# Substitutions in a helical minibinder against a Massilia DUF1311 protein

The starting design was a 68-residue minibinder, modelled with two helices lying against a mostly helical surface of a DUF1311 domain-containing protein from Massilia.

Target sequence: MSRALLYTILGCALAPLNALADWDYPIAAQLAMYDAVETRCGSVDQATLRKKDADMLMRFTPEERSGMSKDRQSAQYREVLTEASKELDKEITAAGKGGETEVCKKIIQNM

Starting design: SVEDFIKFVEKVYKEVMKKLSEEIKKAAKERLKIMSEEEALRLYEEDLKDYERVDDFFREIIENLKNQ

Co-folded model of the target and the binder:
């Protein structure tokens, strides 16, 4: 059952029907991708990463921002975080010891 | 190279947009059962604004990564 449908039913038919009020799947994926990059690459360019994180947050609605903690506990967040971390490790390993900084910088600067 | 990471982001983008489209359509259909077509359309249009915002987010990242 979709979250929008469940929310509508629980809202006594007249509750907020004007948005997908608790759709955490898209921002859960966005959060997970950014968190994976911060964890694996954050020390390489902290200033740019902080700017990119702020830019992401500015595009969220107030409702989405207030729900970020719940989104970080979702199945979608865990799945995307795992896969993003794995892809980052793969790229960094392929670049070799001297290539970590270049891979991380390219990703951070272009997110 | 970050090419495999770009392909991963493109995969996430497609999956997210597909799921979002499905949820929006489900919500619109359920709204028609409990409200007027005019009101259901208004709420659908608000959901499409959310769809476009998420779409813009992913497209911008993918374009930036590709144009490095």
């Amino acid at each position: 059952m979709s979250r929008a449908l469940l929310y509508t039913i629980l809202g006594c038919a007249l509750a907020p029907l004007n948005a997908l009020a608790d759709w955490d799947y898209p921002i859960a994926a966005q959060l997970a991708m950014y968190d994976a990059v911060e964890t694996r690459c954050g020390s390489v360019d902290q200033a740019t990463l902080r700017k990119k994180d702020a830019d992401m947050l500015m595009r969220f609605t107030p409702e989405e921002r207030s729900g970020m903690s719940k989104d970080r506990q979702s199945a979608q967040y865990r799945e995307v975080l795992t896969e993003a971390s794995k892809e980052l490790d793969k790229e960094i390993t392929a670049a070799g010891k001297g290539g970590e900084t270049e891979v991380c910088k390219k990703i951070i600067q272009n997110m | 190279s970050v090419e495999d990471f770009i392909k991963f982001v493109e995969k996430v983008y497609k999956e997210v947009m597909k799921k979002l489209s499905e949820e929006i359509k489900k919500a619109a259909k359920e709204r028609l059962k409990i409200m007027s077509e005019e009101e259901a359309l208004r709420l659908y249009e608000e959901d499409l604004k959310d769809y476009e915002r998420v779409d813009d987010f992913f497209r911008e990242i993918i374009e930036n990564l590709k144009n490095q």

Binder helix 1 ran from target E91 and I107, past M33, to W23 and P26. Helix 2 returned past target R59 and Y34 to N110. All structures and binding outcomes described here were computed, and none was measured. Each step altered the working design, meaning the best design up to that point.

## 1. E60→W

Binder E60, in helix 2, formed a salt bridge with target R59. Predicted engagement of the target by the E60→W variant waned sharply, and the substitution was dropped. No reliable placement of the binder emerged. Tryptophan is bulky and uncharged, so loss of the ion pair, crowding or both may have been responsible.

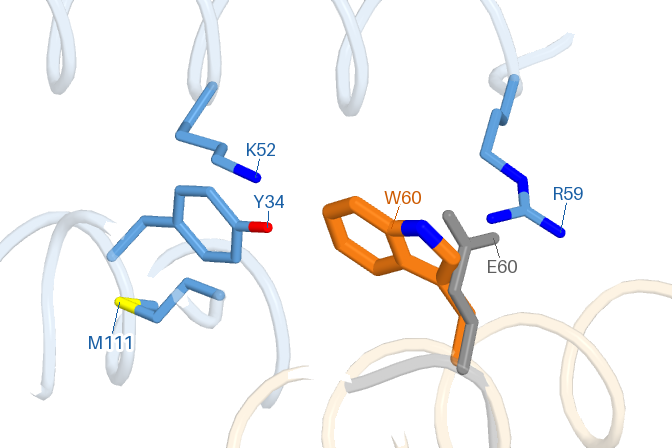
E60→W overlaid on the earlier pose, with the old side chain in gray, the new one in orange and target Y34, K52, R59 and M111 in blue. Here and below, any dashes link polar atoms that lie close in one sampled model; a bond that most other predictions lack is treated as absent in the text.

## 2. I34→L/V54→L/L65→Q

Binder I34 grazed target L17, while V54 rested on target P26 and L65 on target N110. With I34→L/V54→L/L65→Q in place, predicted binding was far weaker than for the working design, which was retained. The complex could not be modelled with confidence. A larger side chain at 54 or a polar one at 65 may have disturbed packing, but neither was tested alone.

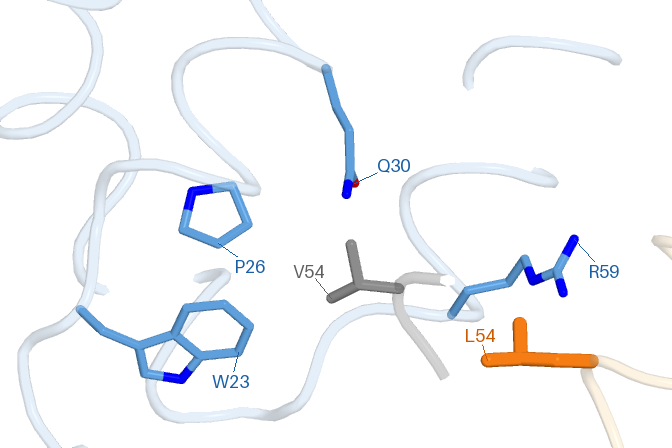
V54→L overlaid on the earlier pose, near target W23, P26, Q30 and R59.

## 3. F8→I/L20→M/E30→D

In helix 1, F8 lay across target E83, A84 and E87, L20 met target W23 and P26, and E30 had no consistent partner. Applied to the working design, F8→I/L20→M/E30→D strongly disfavored predicted binding and was discarded. The variant's position on the target was uncertain. Loss of the broad aromatic face at 8 was one plausible cause, inseparable from the other changes.

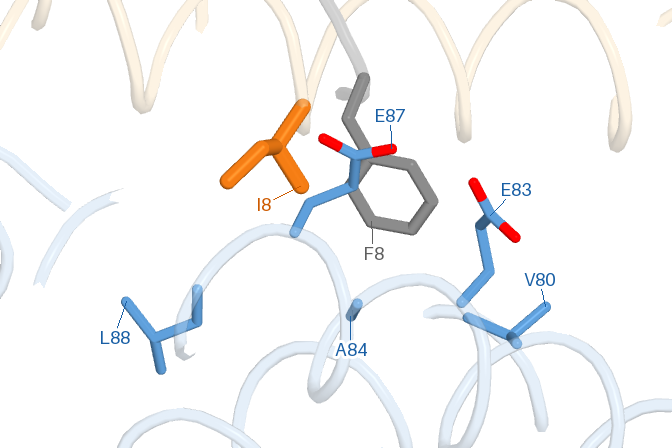
F8→I beside target V80, E83, A84, E87 and L88.

## 4. L43→K

Binder L43, in helix 2, made no lasting contact with the target. After L43→K, the complex was predicted to form less readily, so leucine stayed. The lysine found no steady partner either, but the binder shifted and its V16 lost contact with target P26. Any effect appeared indirect, since contacts at 43 did not explain it.

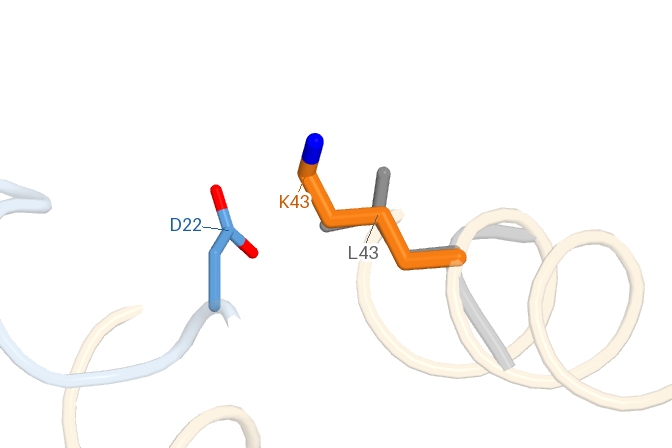
L43→K and target D22, with the earlier binder overlaid on the new pose.

## 5. D4→G

Binder D4, early in helix 1, made a backbone hydrogen bond to target E91 while holding its own negative charge near that glutamate. Predicted engagement by the D4→G variant intensified greatly, and it became the working design.

G4 kept the hydrogen bond, which needs no side chain, and binder F8 gained contact with target M33. Glycine usually costs helix stability, so the benefit most likely came from removing the repulsion between neighboring carboxylates.

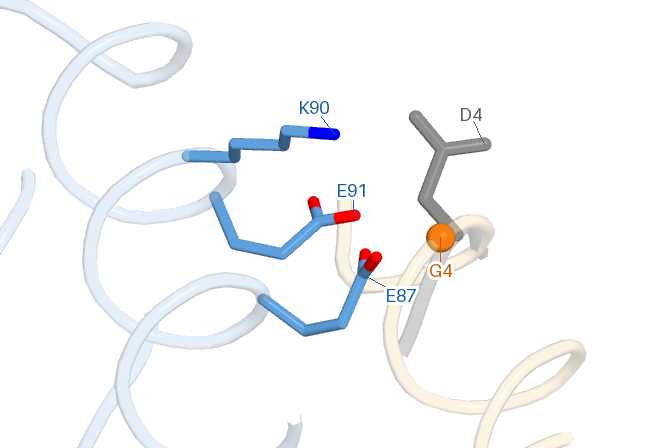
D4→G beside target E87, K90 and E91.

## 6. F8→R/E23→G/D47→N

Binder F8 now touched target M33, E83, A84 and E87, while E23 leaned on target W23 and D47 brushed target A19. With F8→R/E23→G/D47→N in place, computed binding was much weaker, and the set was rejected. No dependable pose was obtained. Despite the nearby glutamates, arginine may have been a poor substitute for a ring against nonpolar M33 and A84. Glycine at 23 could also have loosened helix 1.

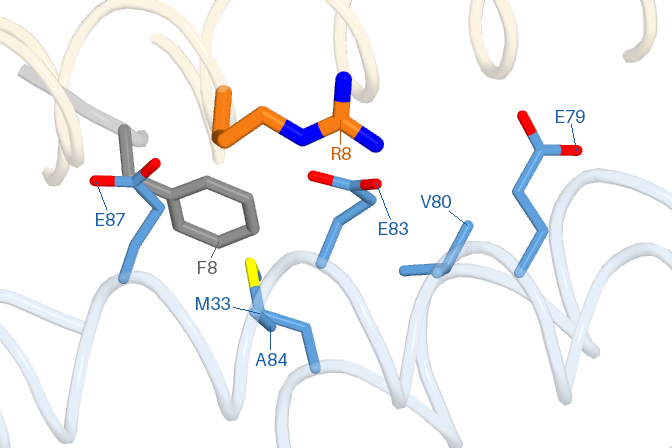
F8→R among target M33, E79, V80, E83, A84 and E87.

## 7. R53→K/N64→R

Binder R53 formed a salt bridge with target E64 and a hydrogen bond to the backbone of target R59, and binder N64 sat against target N110. The pair R53→K/N64→R disfavored modelled binding and was not kept.

K53 preserved the arginine's interactions. R64 added hydrogen bonds to the backbone of target N110 and M111 but approached the like-charged target K52. Binder V16 gained target Y25, while V12 lost target M33. Repulsion at 64 may have outweighed the new bonds, although a cost at 53 could not be excluded.

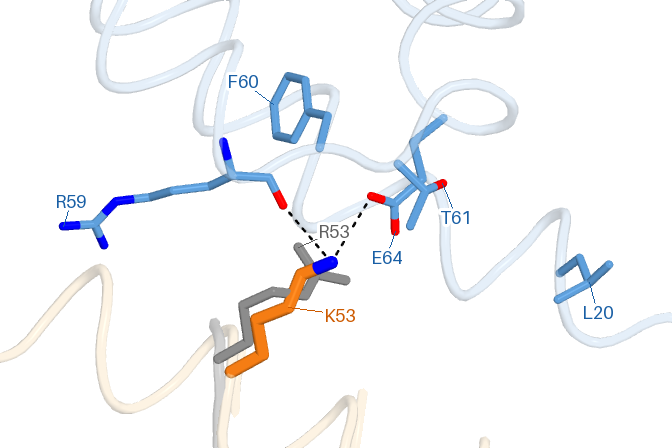
R53→K near target R59, F60, T61 and E64.

## 8. E3→D/F5→R/I24→L

Binder F5 nestled against target L88 and I107, with a backbone hydrogen bond to E91. Binder E3 only skimmed target E91, and I24 had no regular contact. After E3→D/F5→R/I24→L, the complex was expected to form far less readily, and the working design stood. The binder could not be placed reliably. A charge in the hydrophobic site around position 5 seemed the likeliest cause, the other substitutions being conservative.

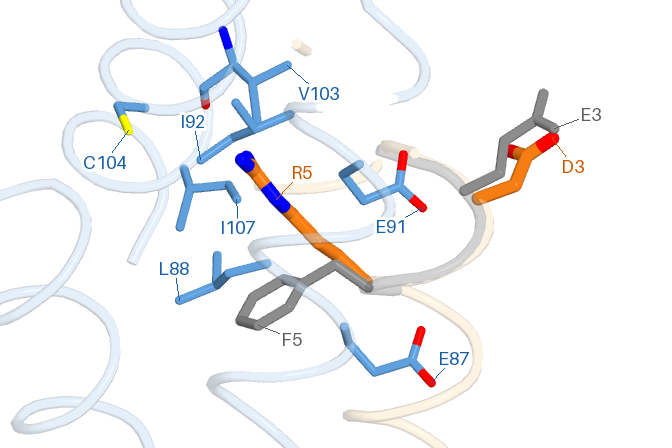
F5→R and E3→D overlaid on the earlier pose, near target E87, L88, E91, V103 and I107.

## 9. D50→Y/I61→M

In helix 2, D50 lay against target L20, and I61 against target Y34 and M111. Modelled engagement by the D50→Y/I61→M variant intensified, and both substitutions were carried forward.

Y50 rested on target P26, M61 kept target M111 but not Y34, and binder V16 reached target Y25. Aromatic rings pack well against proline, so tyrosine plausibly suited this patch better than aspartate, though its share of the gain was not isolated.

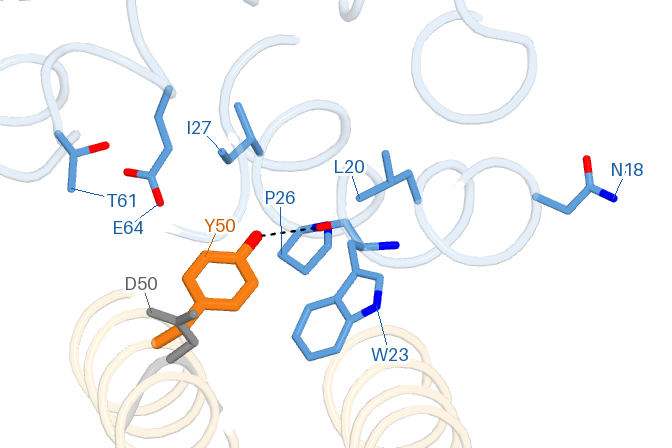
D50→Y near target L20, W23, P26 and I27.

## 10. Q68→N

Q68, the binder's C-terminal residue, touched target N110. With Q68→N in place, predicted binding was about the same as for the working design, so glutamine remained. N68 stayed against target N110, hydrogen-bonded to it and made a backbone hydrogen bond with target K106. Such bonds at a mobile chain end probably offered little advantage over bonds to water.

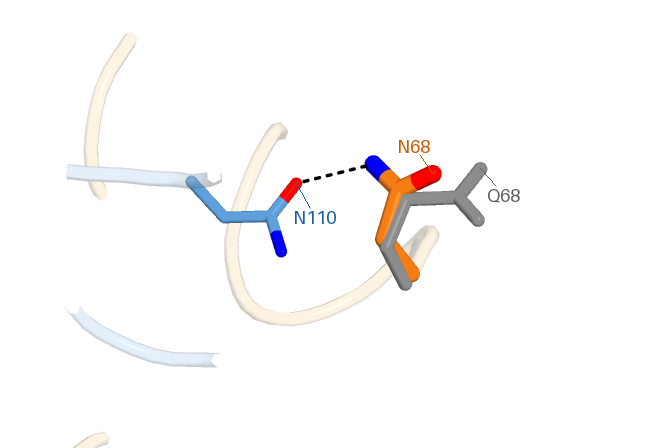
Q68→N beside target N110.

## 11. F5→W/V12→L/K19→A

Along helix 1, F5 contacted target L88, I107 and E91, V12 scarcely reached target A29 and M33, and K19 lay on target Y25. Applied to the working design, F5→W/V12→L/K19→A favored predicted binding, and all three were adopted.

W5 kept the earlier contacts and extended to target M33, V37, A84 and E87. L12 settled against target A29, M33 and V80, and binder A19 still met target Y25. Packing around target M33 was redistributed, with binder F57 and M61 replacing F8 and V9, and binder F58 lost target Q30. The larger side chains at 5 and 12 probably filled the space between target helices more completely, but no single substitution could be credited.

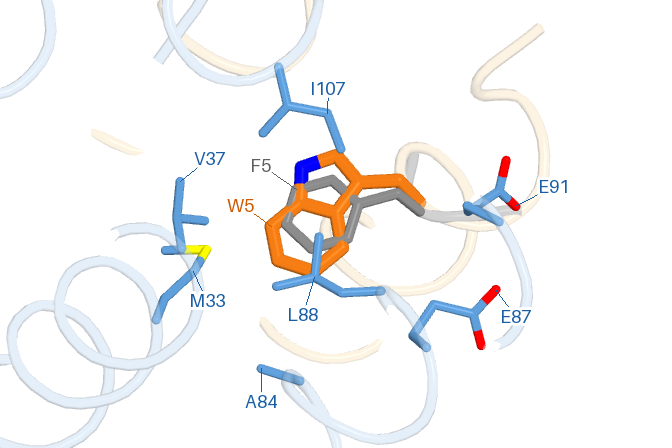
F5→W among target M33, V37, A84, E87, L88, E91 and I107.

## 12. L43→K

Binder L43 still lacked a steady partner in the updated working design. After L43→K, the complex was predicted to form about as readily as before, and the change was not adopted. K43 again made no consistent contact. The contrast with step 4 suggested that the remodelled interface better tolerated a change outside it.

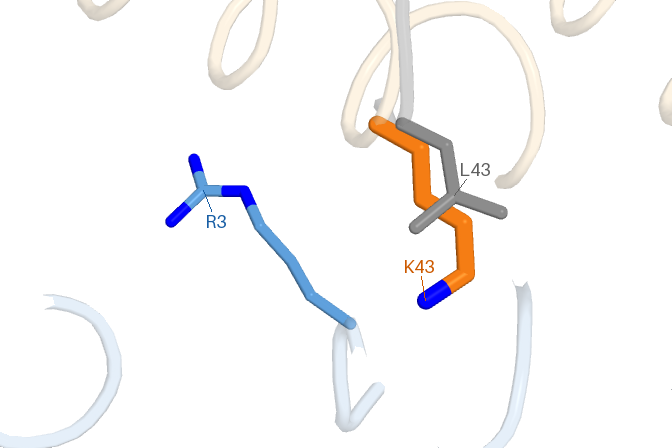
L43→K shown with target R3.

## 13. R59→K/M61→A/Q68→N

Binder R59 had no stable contact, M61 lay against target M33, Y34 and M111, and Q68 now touched target K106. Predicted engagement by the R59→K/M61→A/Q68→N variant persisted essentially unchanged, and the working design was kept.

K59 remained unpartnered, A61 only grazed target N110, and N68 brushed target K106 and N110. Binder V9 regained target M33. Either the methionine's packing contributed little, or the other changes offset its loss.

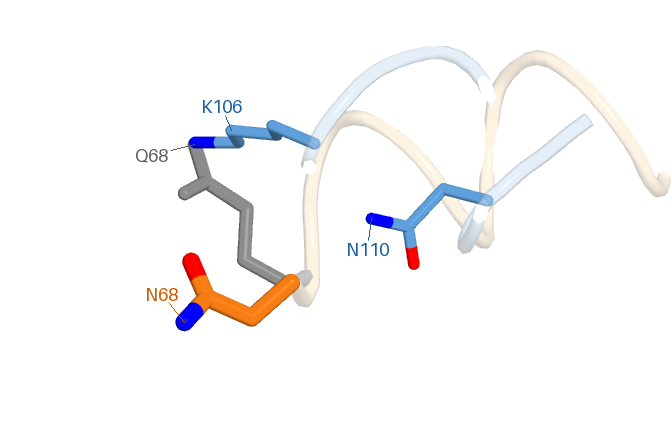
Q68→N, one of this step's substitutions, near target K106 and N110.

## 14. Q68→N

Binder Q68, resting on target K106, was next replaced on its own. With Q68→N in place, computed binding roughly matched that of the working design, which stayed as it was. N68 hydrogen-bonded to target N110. As in step 10, a new polar contact at the terminus appeared to count for little.

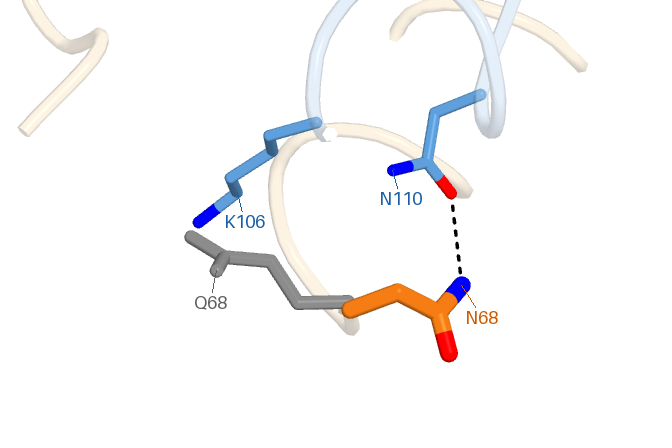
Q68→N with target K106 and N110.

## 15. A27→T

Binder A27, in helix 1, made only glancing contact with target W23. A27→T was binding-neutral in the prediction and was not carried forward. T27 met target L20, binder I24 and D47 switched from target W23 to L20, and binder V9 regained target M33. Contacts seemed largely to have been traded for others of similar value.

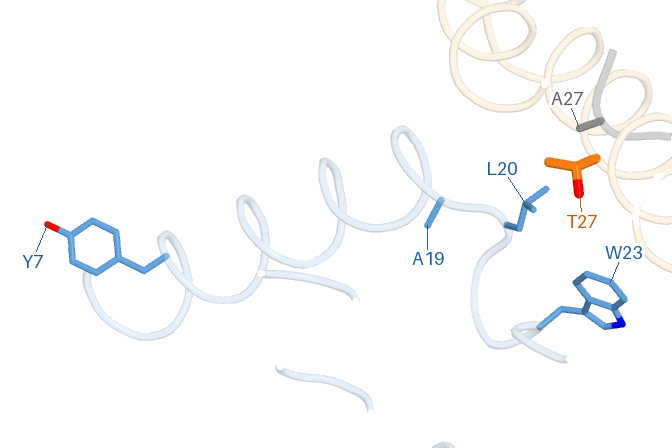
A27→T near target Y7, A19, L20 and W23.

## 16. G4→H

Binder G4 held target E91 through a backbone hydrogen bond. After G4→H, the complex was expected to form about as readily, and glycine was retained. H4 kept the bond and lay against target K90 and E91. Target E91 also gained packing from binder V2 and a backbone hydrogen bond from binder E3. This tolerance suggested that the gain in step 5 came from losing the negative charge, with no special need for glycine.

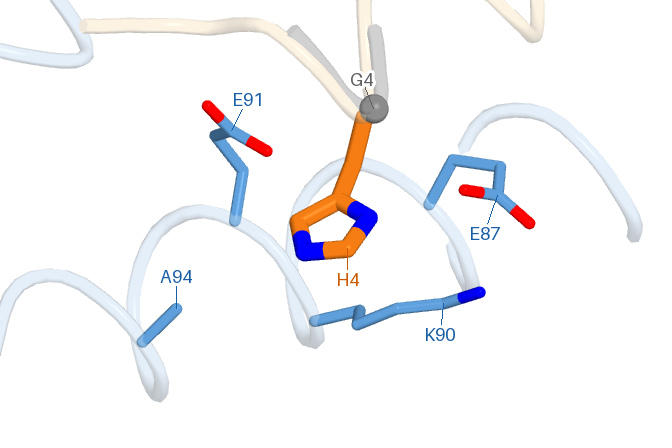
G4→H beside target E87, K90, E91 and A94.

## 17. V2→I/E23→L/F57→Y

Binder V2 touched target V103, K106 and I107, and F57 touched target Q30, M33 and Y34. Binder E23 lay against target A19, W23 and the like-charged D22, hydrogen-bonding to W23. Modelled engagement by the V2→I/E23→L/F57→Y variant stayed about level, and the set was not adopted.

I2 kept the same partners, Y57 lay on target Q30 and R59, and binder A27 settled against target W23. L23 still met target D22 and W23 but shed both the repulsion and the hydrogen bond, effects that may have cancelled.

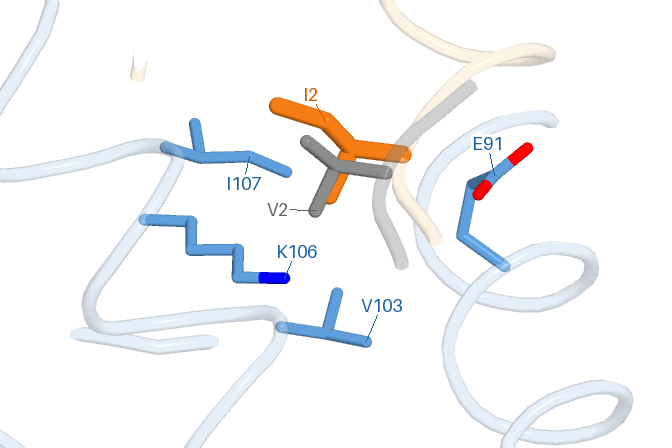
V2→I near target E91, V103, K106 and I107.

## The best design and the target's preferences

The best design was that of step 11, carrying D4→G/F5→W/V12→L/K19→A/D50→Y/I61→M. Its predicted binding was far better than that of the starting design, and its interface was modelled with confidence.

Final design: SVEGWIKFVEKLYKEVMKALSEEIKKAAKERLKIMSEEEALRLYEEDLKYYERVDDFFREMIENLKNQ

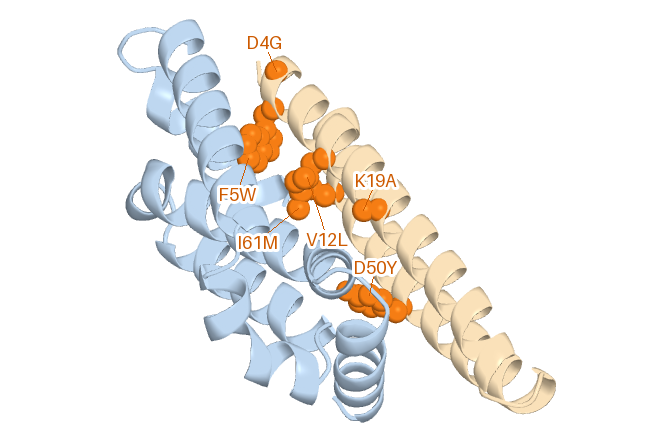
The whole final complex, with the target in pale blue, the binder in pale orange and side chains that differ from the start as orange spheres.

On binder helix 1, the predictions favored large hydrophobic side chains facing the surface around target M33, A84, L88 and I107: tryptophan at 5, phenylalanine at 8 and leucine at 12, though all were varied only in combination. The clearest single gain came at binder position 4, where an uncharged residue kept the backbone bond to target E91 without repelling it. On helix 2, the favored design placed tyrosine at 50 against target W23 and P26, arginine at 53 against target E64, and glutamate at 60 against target R59.

The predictions argued against aspartate at binder position 4 and against trading the salt bridge at 60 for bulk. Less directly, they disfavored arginine at 5, 8 or 64, loss of the ring at 8, and the set that altered V54 and L65. Binder positions 2, 23, 27, 57, 61 and 68 each accepted some change, and extra hydrogen bonds at the chain ends brought no predicted gain. Overall, the models favored a well-filled hydrophobic center with compatible charges around it.